Interviewer: The target is a peptidoglycan binding-like domain-containing protein from Nostocales: MSANVQTSQSLPTLQSGNTGEAVRYLQRILNCLSYGPVATDANFGPQTETAVKNFQSNYPPLAVDGVVGSQTWWQIVRVFADSSFCNNSAK

The starting binder is a nanobody, numbered sequentially along its chain: EVQLQASGGGLVQPGGSLRLSCAASGITSPFNFMSWYRQAPGKQREVVATINKNLRAKYQDSVEGRFTISRDMAKNTVYLQMNSLKPEDTAVYFCNAKDFGLEIEDYWGQGTQVTVSS

In silico complex, binder last:
């Protein structure tokens, strides 16, 4: 930990079965972008997976696989940051 | 070249209705979002409503329940049905369209004036 302090801004890959605050952050963004409603329960379940697939289908050339890897995160965050209705409140 | 042509503004009395249209030309695929913004004199431009490719909409709180955004994907046109208009809705209304490719593509139409006055 101390010798390899991470300063990276990368987000973890998320998919069905994952849990944690990164999942909750994703769920809040998906709701704000109108891909919800999904519970913001930090559990990546079927509703969250469906919302991710719906997002991916609207943003070619993203794979529509329900997996939030680096390319899907890049697009989600960029769309969220540009959204007037979301006001970048998740900073 | 992408062009957005907004129309449908006018002068109405309080409680009246207007329907704005914004037609897009010069595109090969539907935009990720189409939106209406408005700008009153001396104020910053603000978003009124937005609609995505799945026809899901969001509204500014002050217009929700009175305004309806809709989108005809085949005609590349977005509409704003404005009901129960109030003097505070007086503004120039602009349509906006966005795509999120490698670069964010952001297009604006010319404004159309909406005036709500007795």
């Amino acid at each position: 930990m101390s010798a390899n302090v991470q300063t990276s801004q990368s987000l973890p890959t998320l998919q069905s079965g994952n849990t944690g605050e990164a999942v909750r952050y994703l769920q809040r963004i998906l709701n704000c972008l109108s891909y919800g409603p999904v519970a913001t329960d930090a559990n990546f379940g079927p509703q969250t997976e469906t919302a991710v697939k719906n997002f991916q289908s609207n943003y070619p050339p993203l794979a529509v696989d329900g997996v939030v890897g680096s390319q899907t995160w890049w697009q989600i965050v960029r769309v969220f940051a540009d959204s007037s209705f979301c006001n970048n409140s998740a900073k | 070249e992408v062009q957005l042509q907004a129309s449908g503004g006018g002068l109405v009395q309080p409680g009246g209705s207007l329907r704005l249209s914004c037609a897009a030309s010069g595109i090969t695929s539907p935009f990720n979002f189409m939106s209406w913004y408005r700008q009153a004199p001396g104020k910053q431009r603000e978003v009124v409503a937005t609609i995505n490719k799945n026809l899901r909409a969001k509204y500014q709180d002050s217009v929700e329940g009175r305004f309806t955004i809709s989108r005809d994907m085949a005609k590349n046109t977005v509409y704003l049905q404005m009901n129960s208009l109030k003097p505070e809705d007086t503004a120039v209304y602009f349509c906006n369209a966005k795509d999120f490719g490698l670069e964010i593509e952001d297009y604006w139409g010319q404004g159309t004036q909406v005036t709500v006055s007795s």

What does the site look like?

Designer: The target offers helical residues, including Asn58, Gln75, Arg78, Val79 and Asp82, and loop residues such as Tyr59, Ser84 and Phe85. The binder's CDR3 loop lies against the stretch from Gln75 to Asp82, CDR1 and CDR2 reach Asn58, and framework and CDR2 residues cover Ser84 and Phe85. All structures and binding effects here are computed rather than measured. Each round is compared with the reference, the best design so far.

Interviewer: Is the E103D variant predicted to bind worse than the starting design?

Designer: No, they're comparable. Either acid at this CDR3 position only grazes target Arg78, so length probably matters little, although binder Arg56 loses its hydrogen bond to the target's Gly36 backbone. The starting design remains the reference.

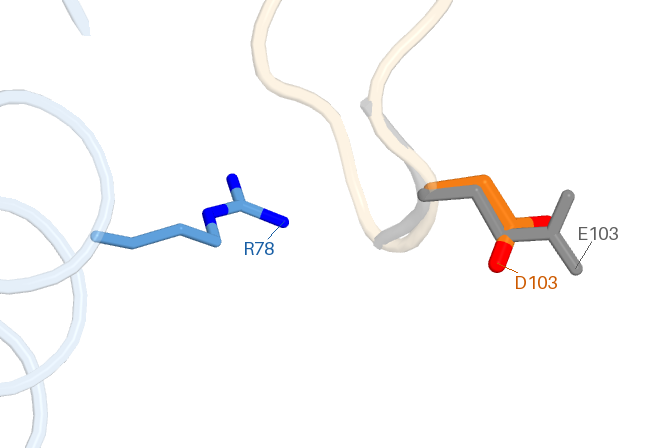
E103D beside target Arg78, with the old side chain gray, the new one orange and target residues blue. Here and below, any dashes link polar atoms that lie close in one sampled model; the text follows the consensus of the predictions, so the two can differ.

Interviewer: Is Y59V/E103K/I104T expected to hold onto the target as well as before?

Designer: No, less well. Binder positions 59 and 103 stay peripheral, but Ile104 packs against target Arg78, which the smaller threonine only brushes. That loss could matter, as could placing lysine near arginine; the replacements aren't separated.

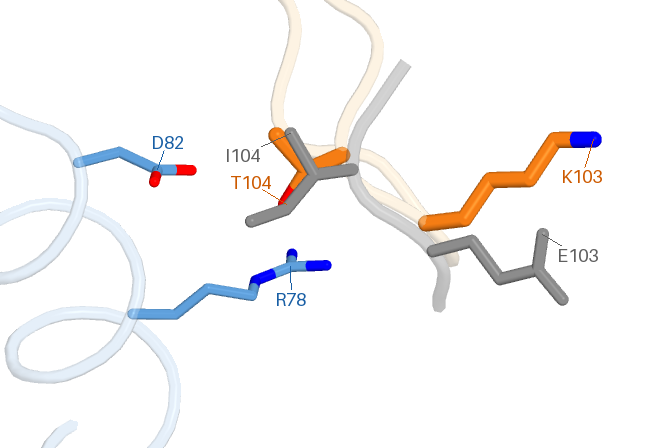
I104T and E103K with target Arg78 and Asp82.

Interviewer: Is predicted binding lower or higher after F100Y?

Designer: Higher, so this becomes the reference. The CDR3 ring still rests on target Tyr59, Val79 and Asp82, and its backbone still hydrogen-bonds to Gln75 and Arg78. The added hydroxyl bonds to Asp82. That bond plausibly outweighs the packing lost between the ring and Arg78, and between binder Lys98 and Asp82.

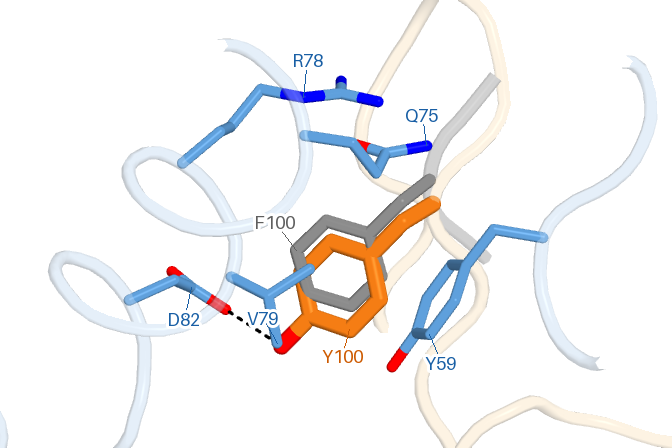
F100Y with target Tyr59, Gln75, Arg78, Val79 and Asp82.

Interviewer: Is K53Y modelled as binding worse than the reference?

Designer: Yes, worse. Lys53 in CDR2 packs against target Asn58 and hydrogen-bonds to its backbone. Tyrosine keeps only the packing, and a new bond from binder Asn52 to the target's Leu33 backbone apparently doesn't compensate.

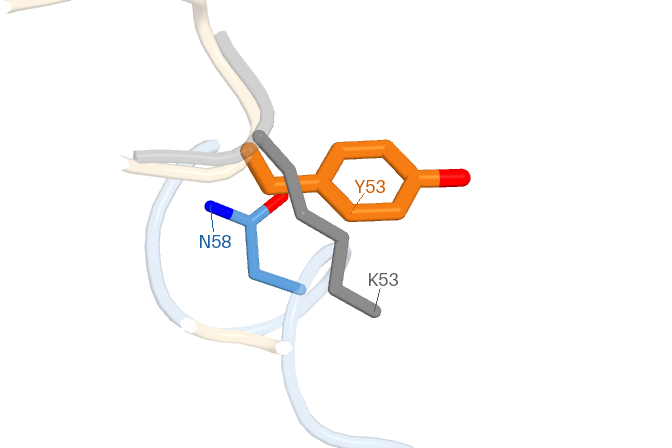
K53Y beside target Asn58.

Interviewer: Should we expect I104L to hold on as well?

Designer: No, less well. In the reference, Ile104 packs against both target Arg78 and Asp82, while leucine reaches only Asp82. The two are equally large and similarly greasy, so the position of the branch seems to matter.

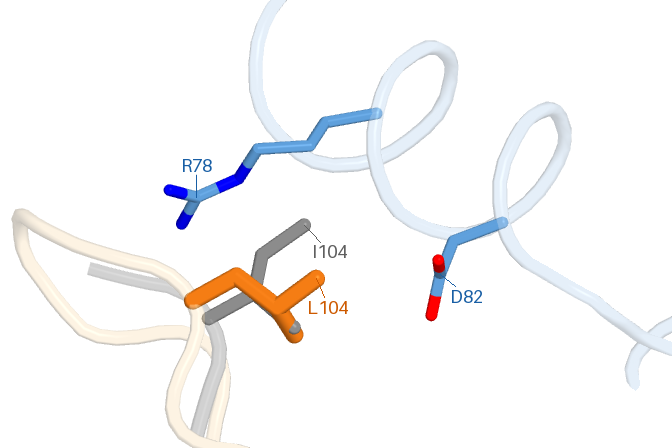
I104L with target Arg78 and Asp82.

Interviewer: Is computed binding lower or higher after K53H?

Designer: Lower. Histidine packs on target Asn58 and hydrogen-bonds to it, but lysine's bond to the backbone is gone. Both rings tried here lose that bond, suggesting that a long, flexible donor suits this spot.

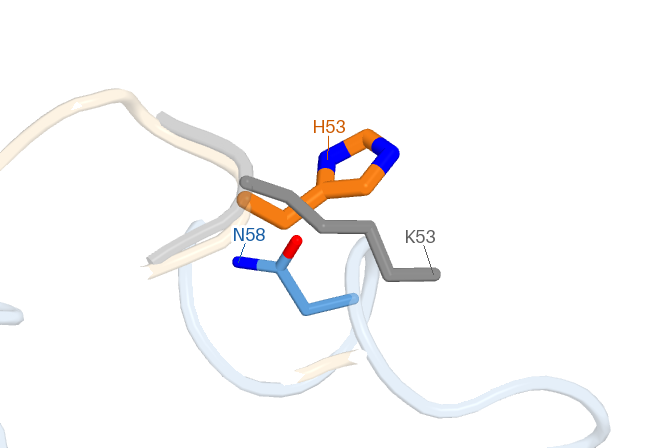
K53H beside target Asn58.

Interviewer: Is F33W/N54S/I104L predicted to be worse?

Designer: No, comparable, and the reference stands. In CDR1, tryptophan trades phenylalanine's contact with target Val79 for packing on Leu33 and Tyr35 and a hydrogen bond to Tyr59. Binder Ser54 keeps a bond to target Asn58, and Leu104 again misses Arg78. Since I104L is unfavorable alone, the other replacements may offset it.

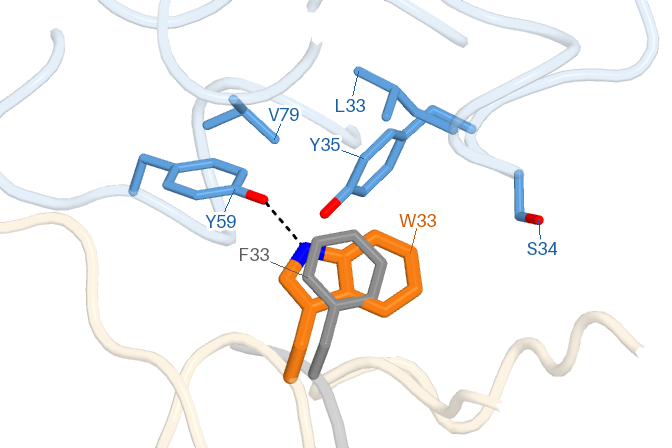
F33W with target Leu33, Ser34, Tyr35, Tyr59 and Val79.

Interviewer: Does Y59F hold on as well in the predictions?

Designer: Yes, just as well, though it isn't kept. The binder's own Tyr59, in CDR2, only skims target Phe85, as does phenylalanine, so its hydroxyl looks dispensable.

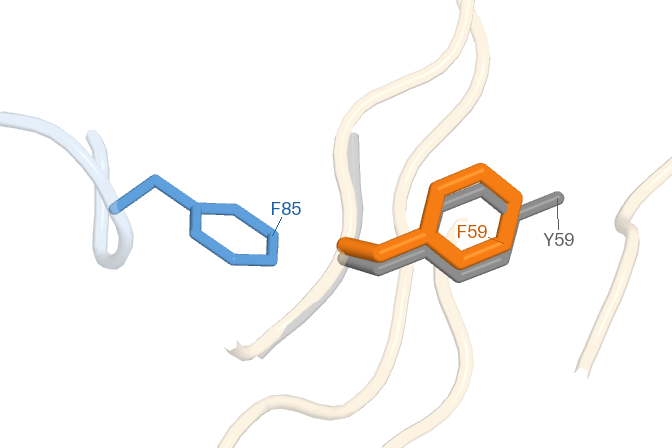
Y59F beside target Phe85.

Interviewer: Is predicted binding lower or higher after K53G/K98R/Y100N?

Designer: Far lower, with no reliable bound arrangement. The replacements remove the lysine reaching target Asn58, alter the salt-bridge partner of Asp82 and take away the central ring. Any of these could contribute.

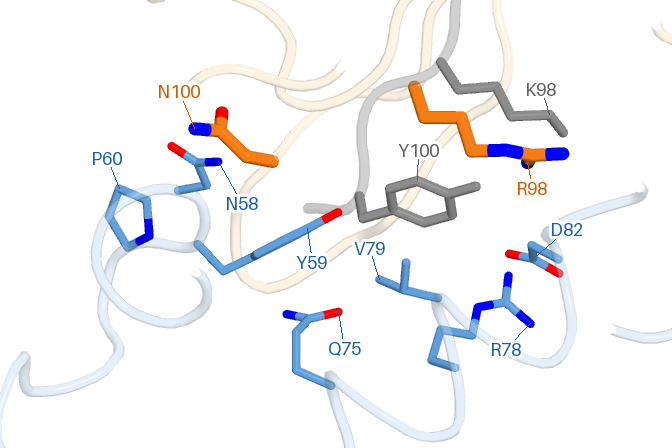
Y100N and K98R with target residues including Tyr59, Arg78, Val79 and Asp82.

Interviewer: Is N52H/Y59V/I104D expected to bind worse than the reference?

Designer: Yes, far worse, and its placement is uncertain. In the reference, binder Asn52 hydrogen-bonds to the target's Ser34 backbone, and Ile104 packs beside Asp82. Histidine might disrupt the former and aspartate might repel the latter, but neither is tested alone.

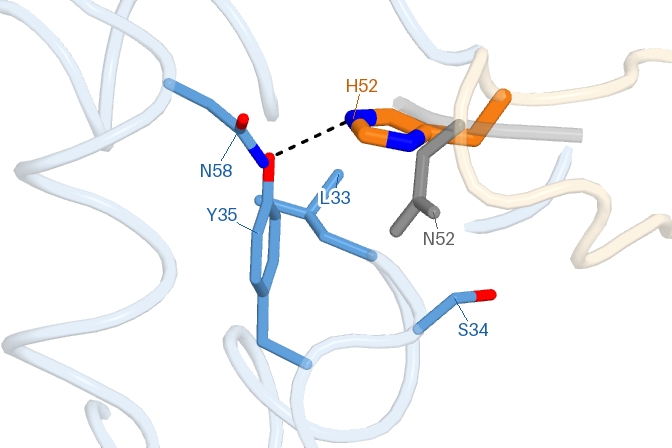
N52H with target Leu33, Ser34, Tyr35 and Asn58.

Interviewer: Is Y59I modelled as holding on as well?

Designer: Yes, about as well, so the reference stays. Isoleucine also hardly meets target Phe85. Elsewhere, binder Phe33 gains packing on target Tyr35, while binder Leu102 loses its backbone bond to Arg78.

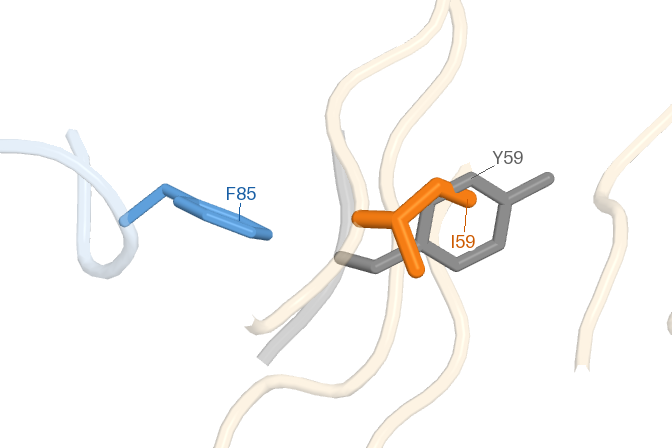
Y59I beside target Phe85.

Interviewer: Is computed binding lower or higher after Y100P?

Designer: Far lower, and no dependable complex emerges. Proline lacks the aromatic ring that covers target Tyr59 and Val79 and the hydroxyl that meets Asp82. It also has no backbone NH and restricts the loop, which could disturb the bonds to Gln75 and Arg78.

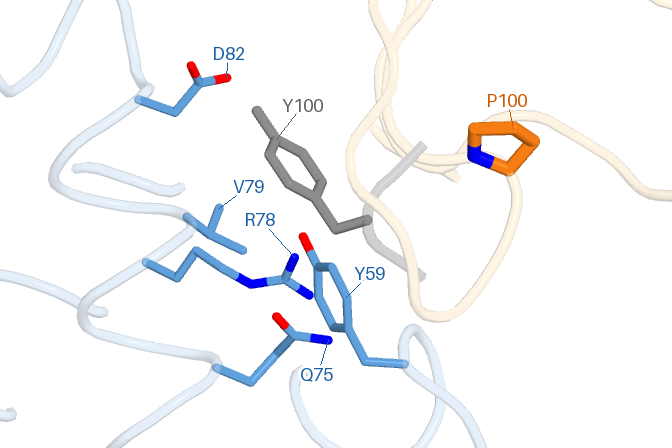
Y100P laid onto the earlier design's pose, with target Tyr59, Gln75, Arg78, Val79 and Asp82.

Interviewer: Is Y59R predicted to be worse?

Designer: No, comparable, and it isn't adopted. Arginine stays at the fringe of target Phe85. Aromatic, aliphatic and charged side chains all fare alike here, as expected of a position contributing little.

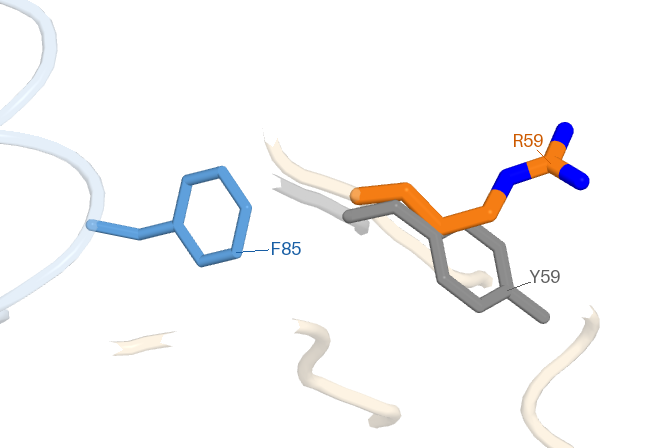
Y59R beside target Phe85.

Interviewer: Is F33I/L102P/E103D expected to hold on as well as before?

Designer: Yes, and even better, making it the new reference. The contacts don't explain why. Binder Ile33 gives up packing on target Val79 and only grazes Tyr59, Pro102 keeps the backbone bond to Arg78, and Asp103 stays peripheral. Proline might steady CDR3, but no single replacement can take the credit.

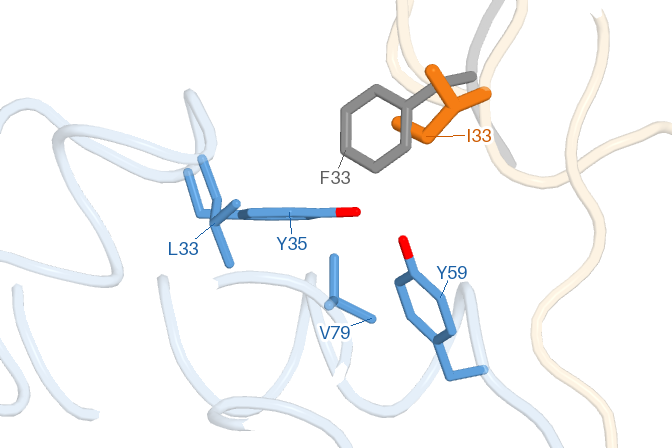
F33I with target Leu33, Tyr35, Tyr59 and Val79.

Interviewer: Is predicted binding lower or higher after N52M/K53Q/N54S?

Designer: Far lower. Binder Met52 gains packing on target Tyr35, and the backbones of binder Gln53, Ser54 and Asn32 bond to target Asn58. However, the side-chain contacts that Lys53 and Asn54 make with Asn58 disappear. Losing lysine's contribution fits the earlier rounds, though it may not be the whole cause.

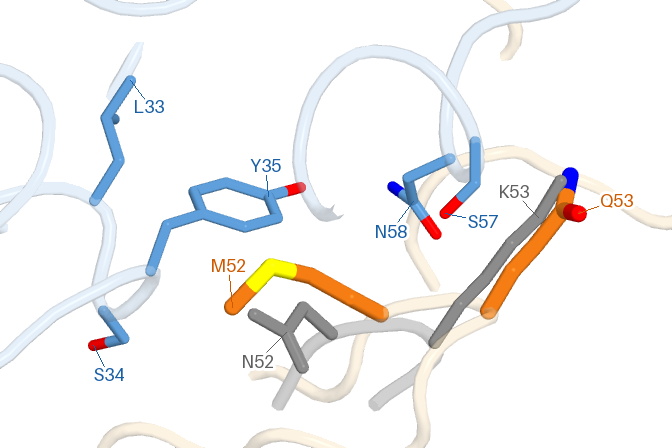
N52M and K53Q with target Leu33, Ser34, Tyr35, Ser57 and Asn58.

Interviewer: Is K98R modelled as binding worse than the reference?

Designer: Yes, worse. Both side chains at this CDR3 position form a salt bridge with target Asp82, so the contacts give no clear reason. Arginine's broader tip may fit less comfortably.

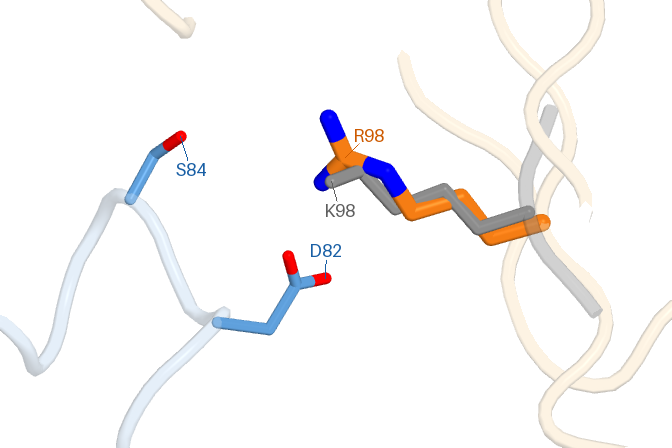
K98R with target Asp82 and Ser84.

Interviewer: Should we expect Y100D to hold on as well?

Designer: No, far less well, with no trustworthy placement. Aspartate can't reproduce the ring's packing on target Tyr59 and Val79, and it would put a negative charge where tyrosine donates a hydrogen bond to Asp82.

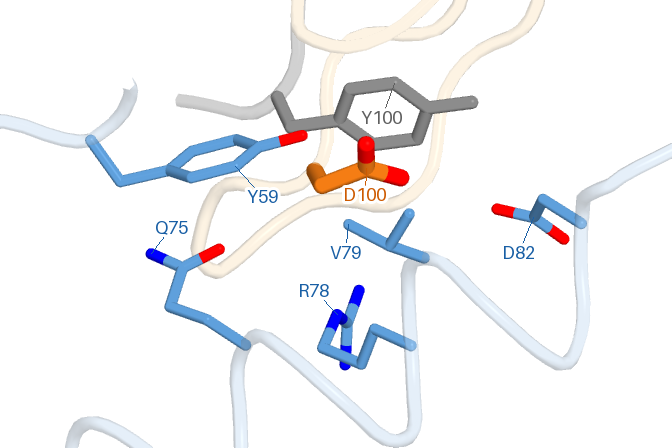
Y100D with target Tyr59, Gln75, Arg78, Val79 and Asp82.

Interviewer: Is computed binding lower or higher after N52Q/K58R/G101N?

Designer: Far lower, and the binder finds no convincing position. In the reference, its Asn52 is peripheral, Lys58 packs on target Phe85, and Gly101 bonds through its backbone to Arg78. Every replacement adds bulk, and losing glycine may strain CDR3, but the cause is unresolved.

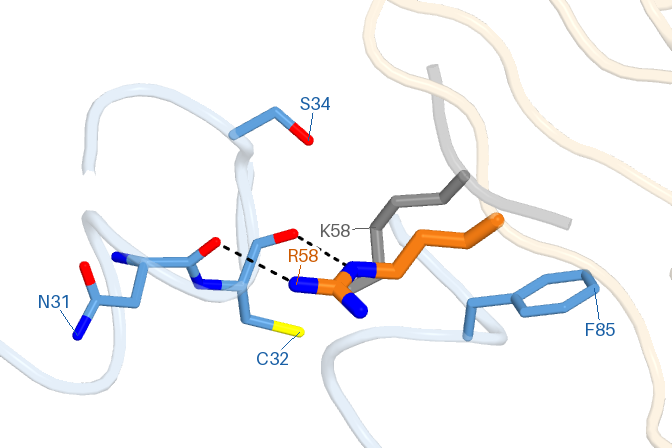
K58R with target Asn31, Cys32, Ser34 and Phe85.

Interviewer: Is T50L/K98R/Y100F predicted to be worse?

Designer: Yes, far worse, again without a reliable complex. K98R is unfavorable alone, and Y100F removes the hydroxyl that bonds to target Asp82. Leucine may also crowd target Phe85, where the smaller binder Thr50 packs.

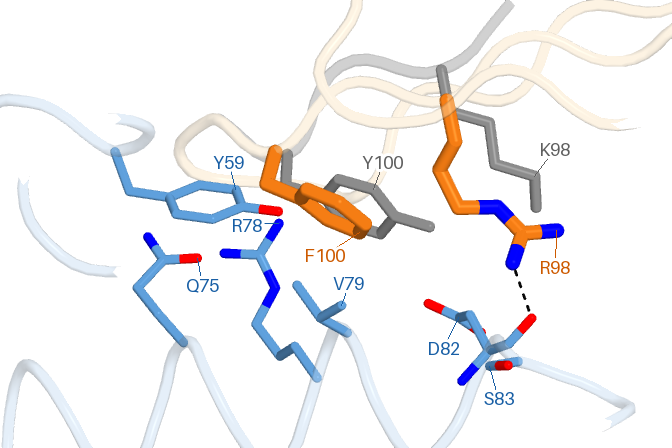
Y100F and K98R with target residues including Tyr59, Arg78, Val79 and Asp82.

Interviewer: Which design comes out best overall?

Designer: The one carrying F33I/F100Y/L102P/E103D. It is predicted to bind far better than the starting design, with moderate confidence in its interface. Its sequence is: EVQLQASGGGLVQPGGSLRLSCAASGITSPFNIMSWYRQAPGKQREVVATINKNLRAKYQDSVEGRFTISRDMAKNTVYLQMNSLKPEDTAVYFCNAKDYGPDIEDYWGQGTQVTVSS

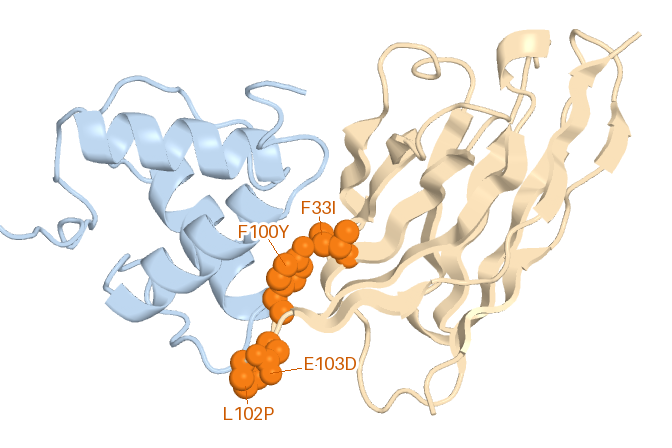
The final complex, with the target pale blue, the binder pale orange and side chains that differ from the start as orange spheres.

Interviewer: What does this target want from a binder?

Designer: The predictions favor tyrosine at binder position 100, packing on target Tyr59 and Val79 and hydrogen-bonding to Asp82. Around it, they favor Lys98 for the salt bridge to Asp82, Ile104 against Arg78 and Asp82, and a CDR3 backbone that bonds to Gln75 and Arg78. In CDR2, they favor Lys53 reaching the target's Asn58 backbone. Binder Tyr37, Val47, Thr50 and Lys58 cover target Ser84 and Phe85, though none is tested alone.

Binder position 59 tolerates varied side chains, and 103 accepts either acid. Ile33 and Pro102 are supported only together with Asp103. The predictions argue against proline or aspartate at 100, rings at 53, and even the conservative-looking K98R and I104L: keeping charge or size isn't enough where the fit appears to depend on shape.